# Fitting a minibinder to a mycobacterial HIT domain protein

An arginine projects from a helix at the centre of this binding site, with leucines on one side and a valine and an isoleucine on the other. It belongs to the target, a HIT domain-containing protein from Mycobacteriaceae. An 88-residue minibinder lays its three-stranded sheet against that helix.

Target: MNLNMTGCGVCGFGLWLPIAQLSASDAGLYDDGRFPGRMLVTAREHHDHLDEMPADELGWFMADVQRASRALRSLPNVQRVNVAVLGNRERHVHAHLIPRRPGESNAKSAPWDGADPRVLLEPATRVELINRLRELLIV

Starting binder: GSSSEYFKEAVKKVKELFENSKVFDVYPYKDKIVLSAETSDGKIIPLEIDKSKITDEEKEEILKIIEENDPDLLKYYYEDYEDYDENI

The predicted pose of the binder on its target:
Amino acid sequence: MNLNMTGCGVCGFGLWLPIAQLSASDAGLYDDGRFPGRMLVTAREHHDHLDEMPADELGWFMADVQRASRALRSLPNVQRVNVAVLGNRERHVHAHLIPRRPGESNAKSAPWDGADPRVLLEPATRVELINRLRELLIV
Amino acid sequence: GSSSEYFKEAVKKVKELFENSKVFDVYPYKDKIVLSAETSDGKIIPLEIDKSKITDEEKEEILKIIEENDPDLLKYYYEDYEDYDENI
């Protein structure tokens, strides 16, 4: 919806629904009612490509992804967390963390393969998810 | 004008939300205007205003109050969420 955080000074990319500042990344909620809890983990330093990140910075980024994934697996009924680093629209390195649950119409496929049309989260659910994920990720 | 108790209470709640918290998102959801805010203790709360209980003029007045507090909050308000590509 709104870009409400300071964006990257290089490309302007920013989180719409911030959850936590992690070691080398910023985490936020991606409002997707098909996969409640879907998060973005965004590298704090600008890089266009994963392969351009210094090795130790990449390591810290992936540890942040690991930590955020663990938080998502603790949510109700989450069976698996899919992780995707894409960048076709937003070139700033970021990972989608997508919680998968039984009963999804495309449970055996990638999140984008055969998925239902995108819907927003119920407002109360969105608030509950942000609050819960903040509790799990803010030390 | 204001024809209902609901509208008067909604205006009061919107003003109080801006006074007591940091409003960071305003969006349409079904028949509602939804504001999301962070309270001083770090919790996120919603305020939902049911558009079916107010007139179009009252709705525009609420949006004007929001714009007066922070015009950036309404930058994308009228855009279809289907225009937000989920690919990133």
């Amino acid at each position: 919806m709104n870009l409400n955080m300071t964006g990257c000074g290089v490309c302007g990319f920013g989180l719409w629904l911030p959850i936590a500042q992690l070691s080398a990344s910023d985490a936020g909620l991606y409002d997707d009612g098909r996969f409640p809890g879907r998060m973005l983990v965004t590298a704090r330093e600008h890089h266009d490509h994963l392969d351009e990140m210094p090795a130790d910075e990449l390591g810290w980024f992936m540890a942040d992804v690991q930590r955020a994934s663990r938080a998502l697996r603790s949510l109700p009924n989450v069976q698996r967390v899919n992780v995707a680093v894409l960048g076709n629209r937003e070139r700033h390195v970021h990972a989608h963390l997508i919680p998968r649950r039984p009963g999804e119409s495309n449970a055996k496929s990638a999140p984008w393969d055969g998925a239902d049309p995108r819907v927003l989260l119920e407002p109360a659910t969105r608030v509950e998810l942000i609050n819960r994920l903040r509790e799990l990720l803010i030390v | 004008g204001s024809s209902s108790e609901y509208f008067k209470e909604a205006v009061k709640k919107v003003k109080e939300l801006f006074e007591n918290s940091k409003v960071f998102d305003v969006y349409p959801y079904k028949d509602k205007i939804v504001l999301s805010a962070e309270t001083s203790d770090g919790k996120i709360i919603p305020l939902e205003i049911d558009k079916s209980k107010i007139t179009d003029e009252e709705k525009e007045e609420i949006l004007k109050i929001i714009e007066e507090n922070d015009p950036d909050l309404l930058k994308y308000y009228y855009e279809d969420y289907e225009d937000y590509d989920e690919n990133i």

Every structure and every shift in binding described here is computed, and none is measured. Each step changes the reference, meaning the best binder so far.

## Step 1: P28V/I44Y/Y81S

Binder Pro28 grazes target Leu120, binder Ile44 rests on target Val127, Ile130, Asn131 and Arg134, and binder Tyr81 covers the target's loop from Arg118 to Leu120. What does P28V/I44Y/Y81S do?

Computed binding goes down sharply, and the start remains the reference. No reliable complex emerges. Crowding at 44, lost packing at 81 or an altered backbone at 28 could each contribute.

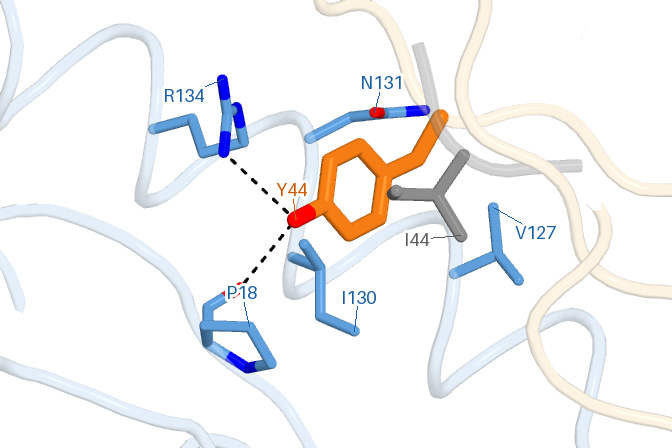
I44Y near target Val127, Ile130, Asn131 and Arg134, with the old side chain gray, the new one orange and target residues blue. The close-ups each come from a single predicted structure, whose polar contacts are dashed; the text goes by what most predictions agree on, which may be fewer bonds.

## Step 2: Y27D/K30R/I88L

Binder Tyr27 lies against target Leu120 and Arg126, binder Lys30 pairs with target Glu122, and binder Ile88 touches target Tyr30 and His96. How does Y27D/K30R/I88L fare?

It is predicted to bind far worse and is dropped, with its placement uncertain. K30R and I88L are conservative, so trading a packed ring for a short acid is the likeliest cause, though it is not tested alone.

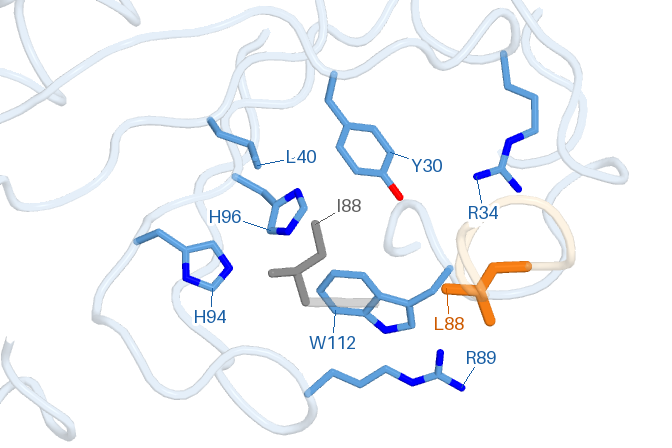
I88L, laid onto the earlier design's pose, near target Tyr30, His94 and His96.

## Step 3: I44V

Binder Ile44, on the third strand, spans target Val127, Ile130, Asn131 and Arg134. What happens when I44V removes one carbon?

Computed binding goes up, making this the reference. Val44 still meets target Val127 and Ile130 and keeps the backbone hydrogen bond to Asn131, but no longer presses against Asn131 or Arg134. The smaller side chain may cover the nonpolar patch without crowding its polar rim.

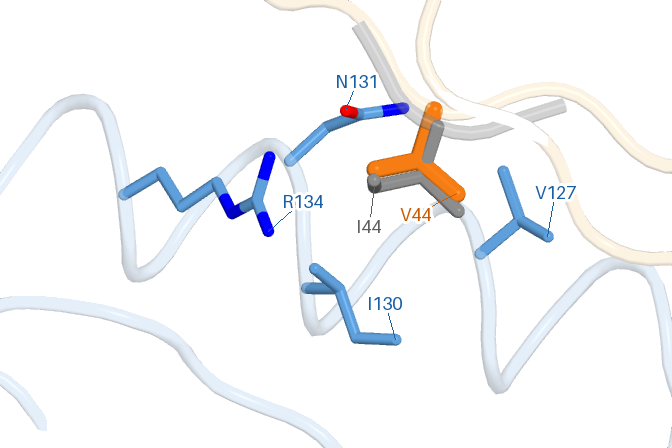
I44V beside target Val127, Ile130, Asn131 and Arg134.

## Step 4: P28L

Binder Pro28, in the first strand, only brushes target Leu120. What follows from P28L?

The change is predicted to be severely damaging, so proline stays. No dependable pose results, and the old contact does not explain the loss. Proline restricts the backbone and may help position the binder's neighbouring Tyr27 and Tyr29, which would also fit step 1.

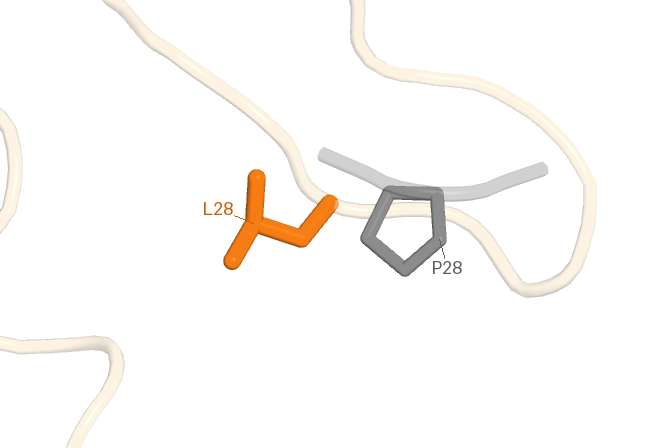
P28L, with no target residue close enough to be drawn.

## Step 5: V44E

Binder Val44 sits on target Val127 and Ile130, with Arg134 nearby. How is V44E received?

Computed binding falls steeply, and valine is retained. The binder cannot be placed with confidence. Putting a carboxylate against nonpolar side chains probably costs more in lost hydration than the nearby arginine can repay.

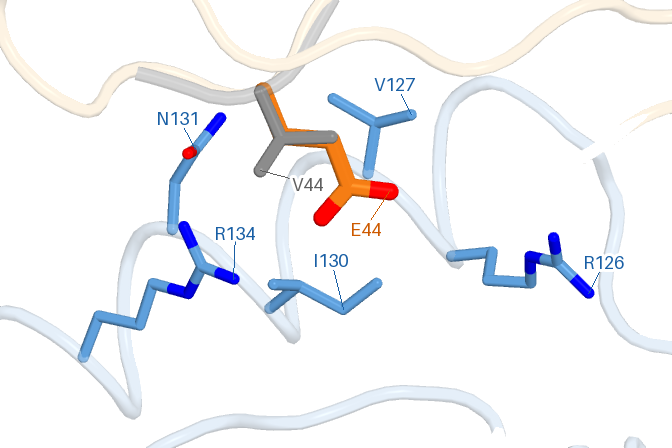
V44E, laid onto the earlier design's pose, near target Val127, Ile130 and Arg134.

## Step 6: D25A/D83K

Binder Asp25 touches target Leu17 and forms a salt bridge with Arg126, while binder Asp83 has a backbone hydrogen bond with target Arg89. What is the effect of D25A/D83K?

The variant is predicted to bind much worse and is set aside. Its arrangement on the target is unresolved. Alanine cannot make the salt bridge, a plausible cause, although this step cannot separate the two changes.

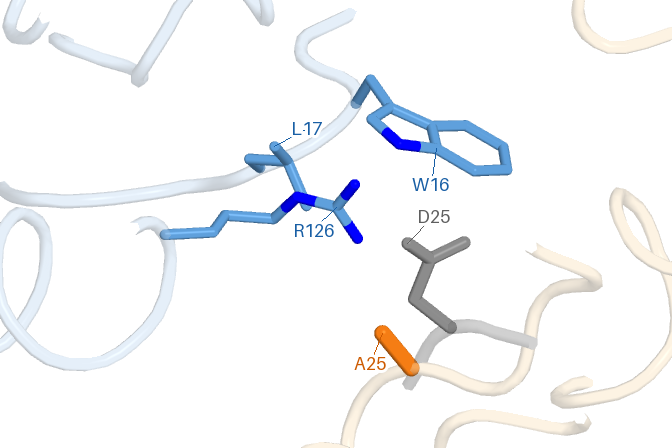
D25A beside target Trp16, Leu17 and Arg126.

## Step 7: Y76H/D85L

Binder Tyr76, in a loop, leans on target Trp16, and binder Asp85, in the fourth helix, hardly reaches target Tyr30. Which way does Y76H/D85L move the prediction?

The pair is predicted to be advantageous, and both changes enter the reference. The binder shifts, with His76 still against target Trp16 and Leu85 now on target Val119 and Leu120. This new hydrophobic contact is a likely source of the gain, but neither change is isolated here.

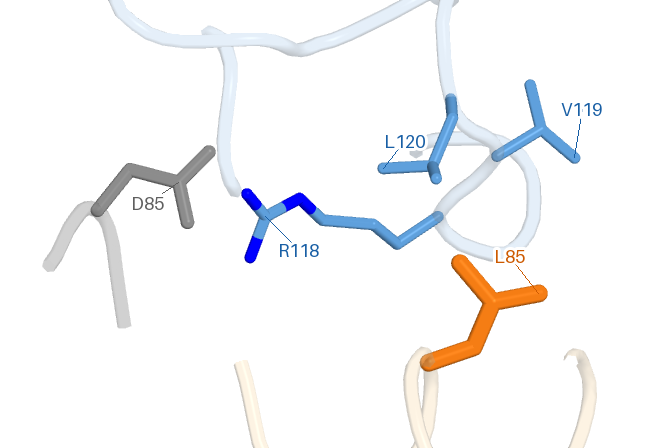
D85L near target Arg118, Val119 and Leu120, with the old binder laid onto the new pose.

## Step 8: S36D

Binder Ser36, on the middle strand, makes only glancing contact with target Arg126. What comes of placing an acid there with S36D?

Computed binding goes far down, so serine stays. Asp36 does form a salt bridge with target Arg126, but the pose shifts and binder Asp25 loses its own. Binder Tyr27 leaves target Leu120, and binder Tyr29 leaves target Glu122. New hydrogen bonds from Tyr29 and a bridge from binder Lys32 to target Glu122 apparently fail to compensate. The two aspartates may be competing for one arginine.

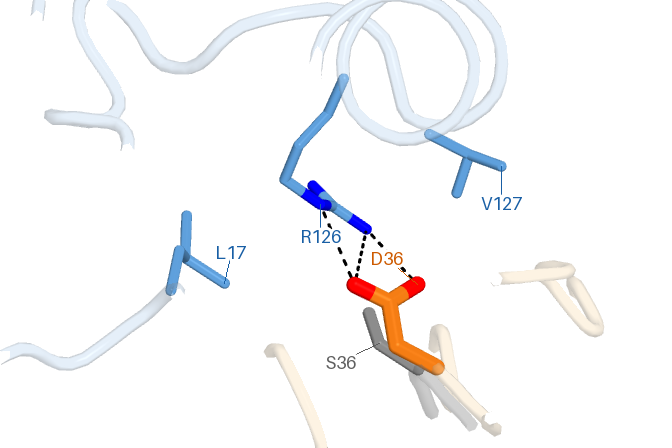
S36D beside target Leu17, Arg126 and Val127.

## Step 9: D25I

Binder Asp25 pairs with target Arg126 from the first strand. What if D25I makes this position hydrophobic?

The variant is predicted to bind worse, and the reference stands. Ile25 settles against target Trp16 and Leu17, and the binder adds contacts with target Pro18 and Arg134. However, the salt bridge is gone, and binder Tyr27 gives up target Leu120 while gaining a hydrogen bond to Arg126. The charge pair and ring packing seem worth more than their replacements.

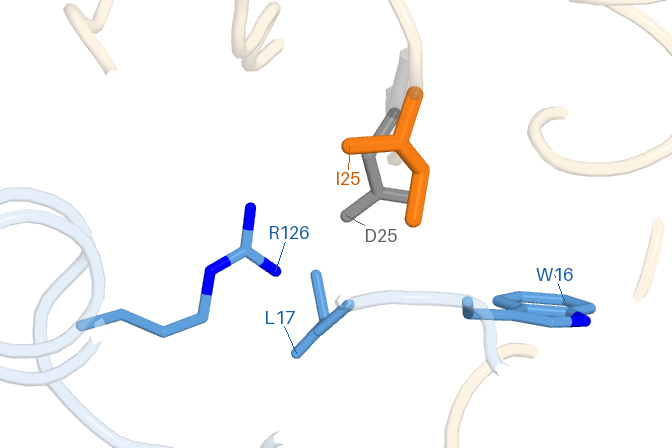
D25I beside target Trp16, Leu17 and Arg126.

## Step 10: D25A/P46A/L85D

Binder Asp25 bridges to target Arg126, binder Pro46 rests on target Val127, and binder Leu85 covers target Val119 and Leu120. How does D25A/P46A/L85D compare?

It is predicted to be highly damaging and is discarded. There is no trustworthy structure to inspect. Losing a salt bridge and a hydrophobic contact together could account for the drop, leaving the share of P46A unknown.

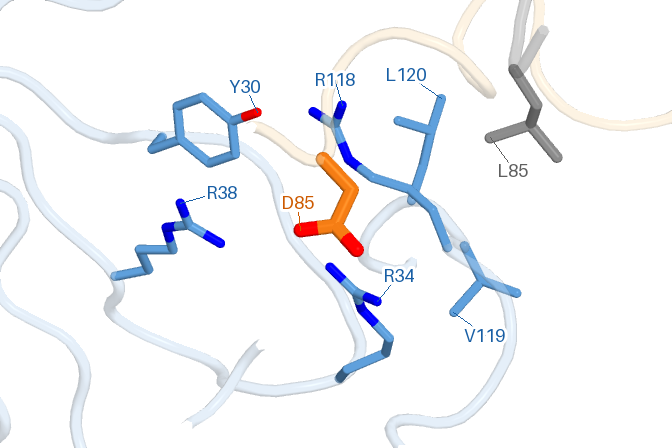
L85D, laid onto the earlier design's pose, near target Arg118, Val119 and Leu120.

## Step 11: D25Y/S36Y

Binder Asp25 pairs with target Arg126, which binder Ser36 lightly touches. What do the two rings of D25Y/S36Y bring?

Computed binding drops heavily, and neither change is kept. No clear binding mode appears. Tyrosine can stack against arginine, but these changes remove the negative charge and probably overfill the space around it.

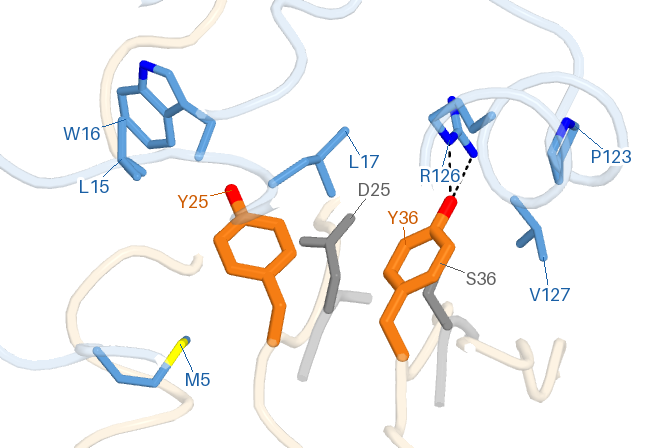
D25Y/S36Y near target Trp16, Leu17, Pro123, Arg126 and Val127.

## Step 12: P46N/D83K

Binder Pro46, on the third strand, contacts target Val127, while binder Asp83 now has no lasting partner on the target. Where does P46N/D83K lead?

This variant is predicted to bind better and becomes the reference. Asn46 keeps the contact with target Val127 and hydrogen bonds to the backbone of target Pro123. Binder Gly42 gains a backbone hydrogen bond to target Arg134, and binder Lys83 finds no steady partner. The added bonds may help, as may the altered charge. The presence of D83K here also points to D25A as the likelier problem in step 6.

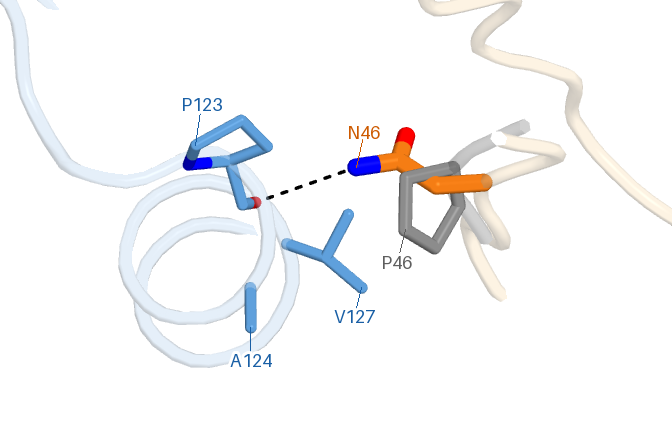
P46N beside target Pro123, Ala124 and Val127.

## Step 13: E38Q

Binder Glu38, on the middle strand, forms a salt bridge with target Arg134. What results when E38Q keeps the shape and removes the charge?

Computed binding goes down, so glutamate remains. Gln38 scarcely meets the arginine, which suggests that charge is what holds this pair together.

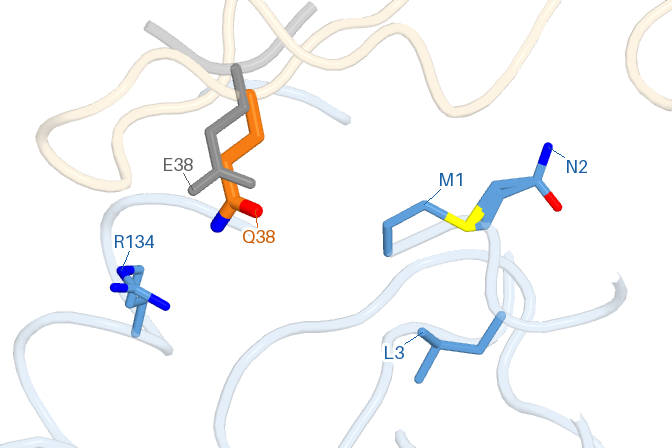
E38Q near target Met1, Asn2, Leu3 and Arg134.

## Step 14: S2G/N46P/H76Y

Binder Ser2, in the first helix, has no persistent target contact. Binder Asn46 engages target Pro123 and Val127, and binder His76 touches target Trp16. How does S2G/N46P/H76Y turn out?

The combination is predicted to be advantageous and is carried forward whole. Pro46 keeps target Val127 but loses the hydrogen bond, Tyr76 stays on target Trp16, and Gly2 makes no steady contact. Elsewhere, binder Tyr81 gains a hydrogen bond to the backbone of target Leu120, and binder Ile88 reaches target Arg118.

Better seating of the binder's C-terminal end may explain the gain, though no single change can be credited. Since His76 and Asn46 prove dispensable, their partners D85L and D83K may have mattered more in steps 7 and 12.

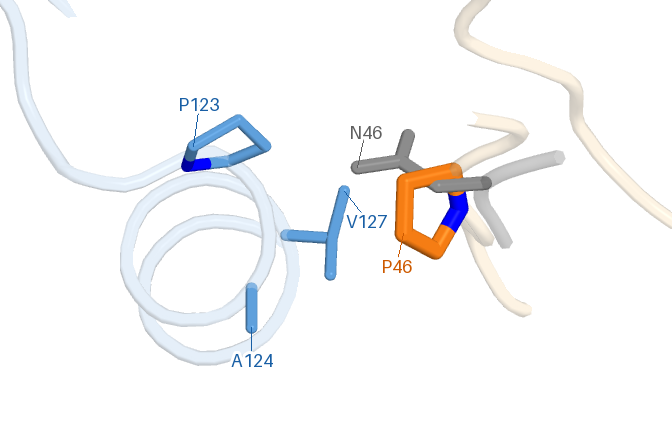
N46P beside target Pro123, Ala124 and Val127.

## Step 15: L85V

Binder Leu85 lies across target Arg118, Val119 and Leu120. What does shortening it with L85V do?

The variant is predicted to bind far worse, and leucine stays. Val85 leaves that loop for target Tyr30, and the contacts just gained by binder Tyr81 and Ile88 disappear. New contacts with target Glu122 and Trp16 do not appear to make up for them. Valine probably lacks the necessary reach, and its branching near the backbone suits a helix less well.

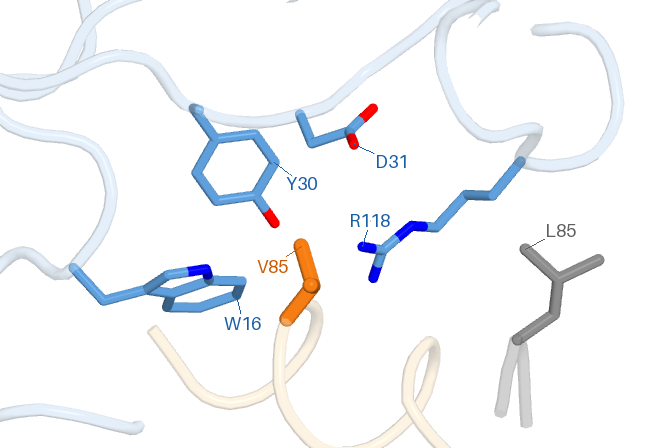
L85V near target Trp16, Tyr30, Asp31 and Arg118, with the old binder laid onto the new pose.

## Step 16: S36W/P46M

Binder Ser36 now hydrogen bonds to target Arg126, and binder Pro46 sits against target Val127. What is expected of S36W/P46M?

Computed binding goes down greatly, leaving the reference unchanged. No convincing complex forms in the prediction. The larger side chains may hold the sheet away from the target helix, with tryptophan the stronger suspect, but their effects cannot be separated.

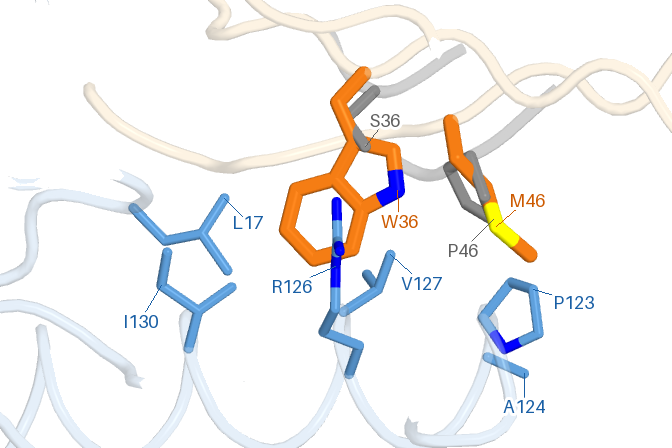
S36W/P46M near target Pro123, Arg126, Val127 and Ile130.

## The best design

The reference from step 14 is the best overall. It differs from the start by S2G/I44V/D83K/D85L and is predicted to bind far better, with a confidently modelled interface.

Final binder: GGSSEYFKEAVKKVKELFENSKVFDVYPYKDKIVLSAETSDGKVIPLEIDKSKITDEEKEEILKIIEENDPDLLKYYYEDYEKYLENI

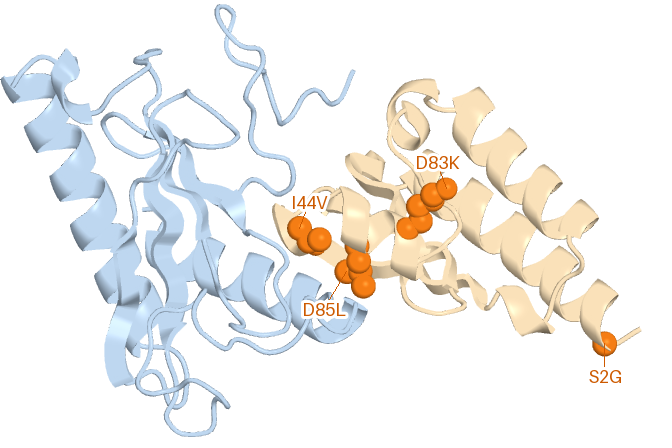
The whole final complex, with the target pale blue, the binder pale orange and the side chains that differ from the start as orange spheres.

## What this target wants

The predictions favor an acid for each of two arginines on the target helix: binder Asp25 for Arg126 and binder Glu38 for Arg134. Beside the first pair they prefer the binder's small, neutral Ser36.

They also favor nonpolar side chains sized to each patch. Binder Val44 and Pro46 fit compactly around target Val127, whereas binder position 85 appears to need the length of leucine to reach target Val119 and Leu120. Binder Tyr27, Tyr29, Tyr81 and Tyr84 gather around that same Leu120, though none is tested alone. Binder Pro28 is worth keeping despite its minimal contact.

The predictions argue against neutralizing the binder's acids at 25 or 38, adding an acid at 36 or 44, and shortening 85. Bulky rings at 36 or 44 also look unfavorable, although they appear only alongside other changes.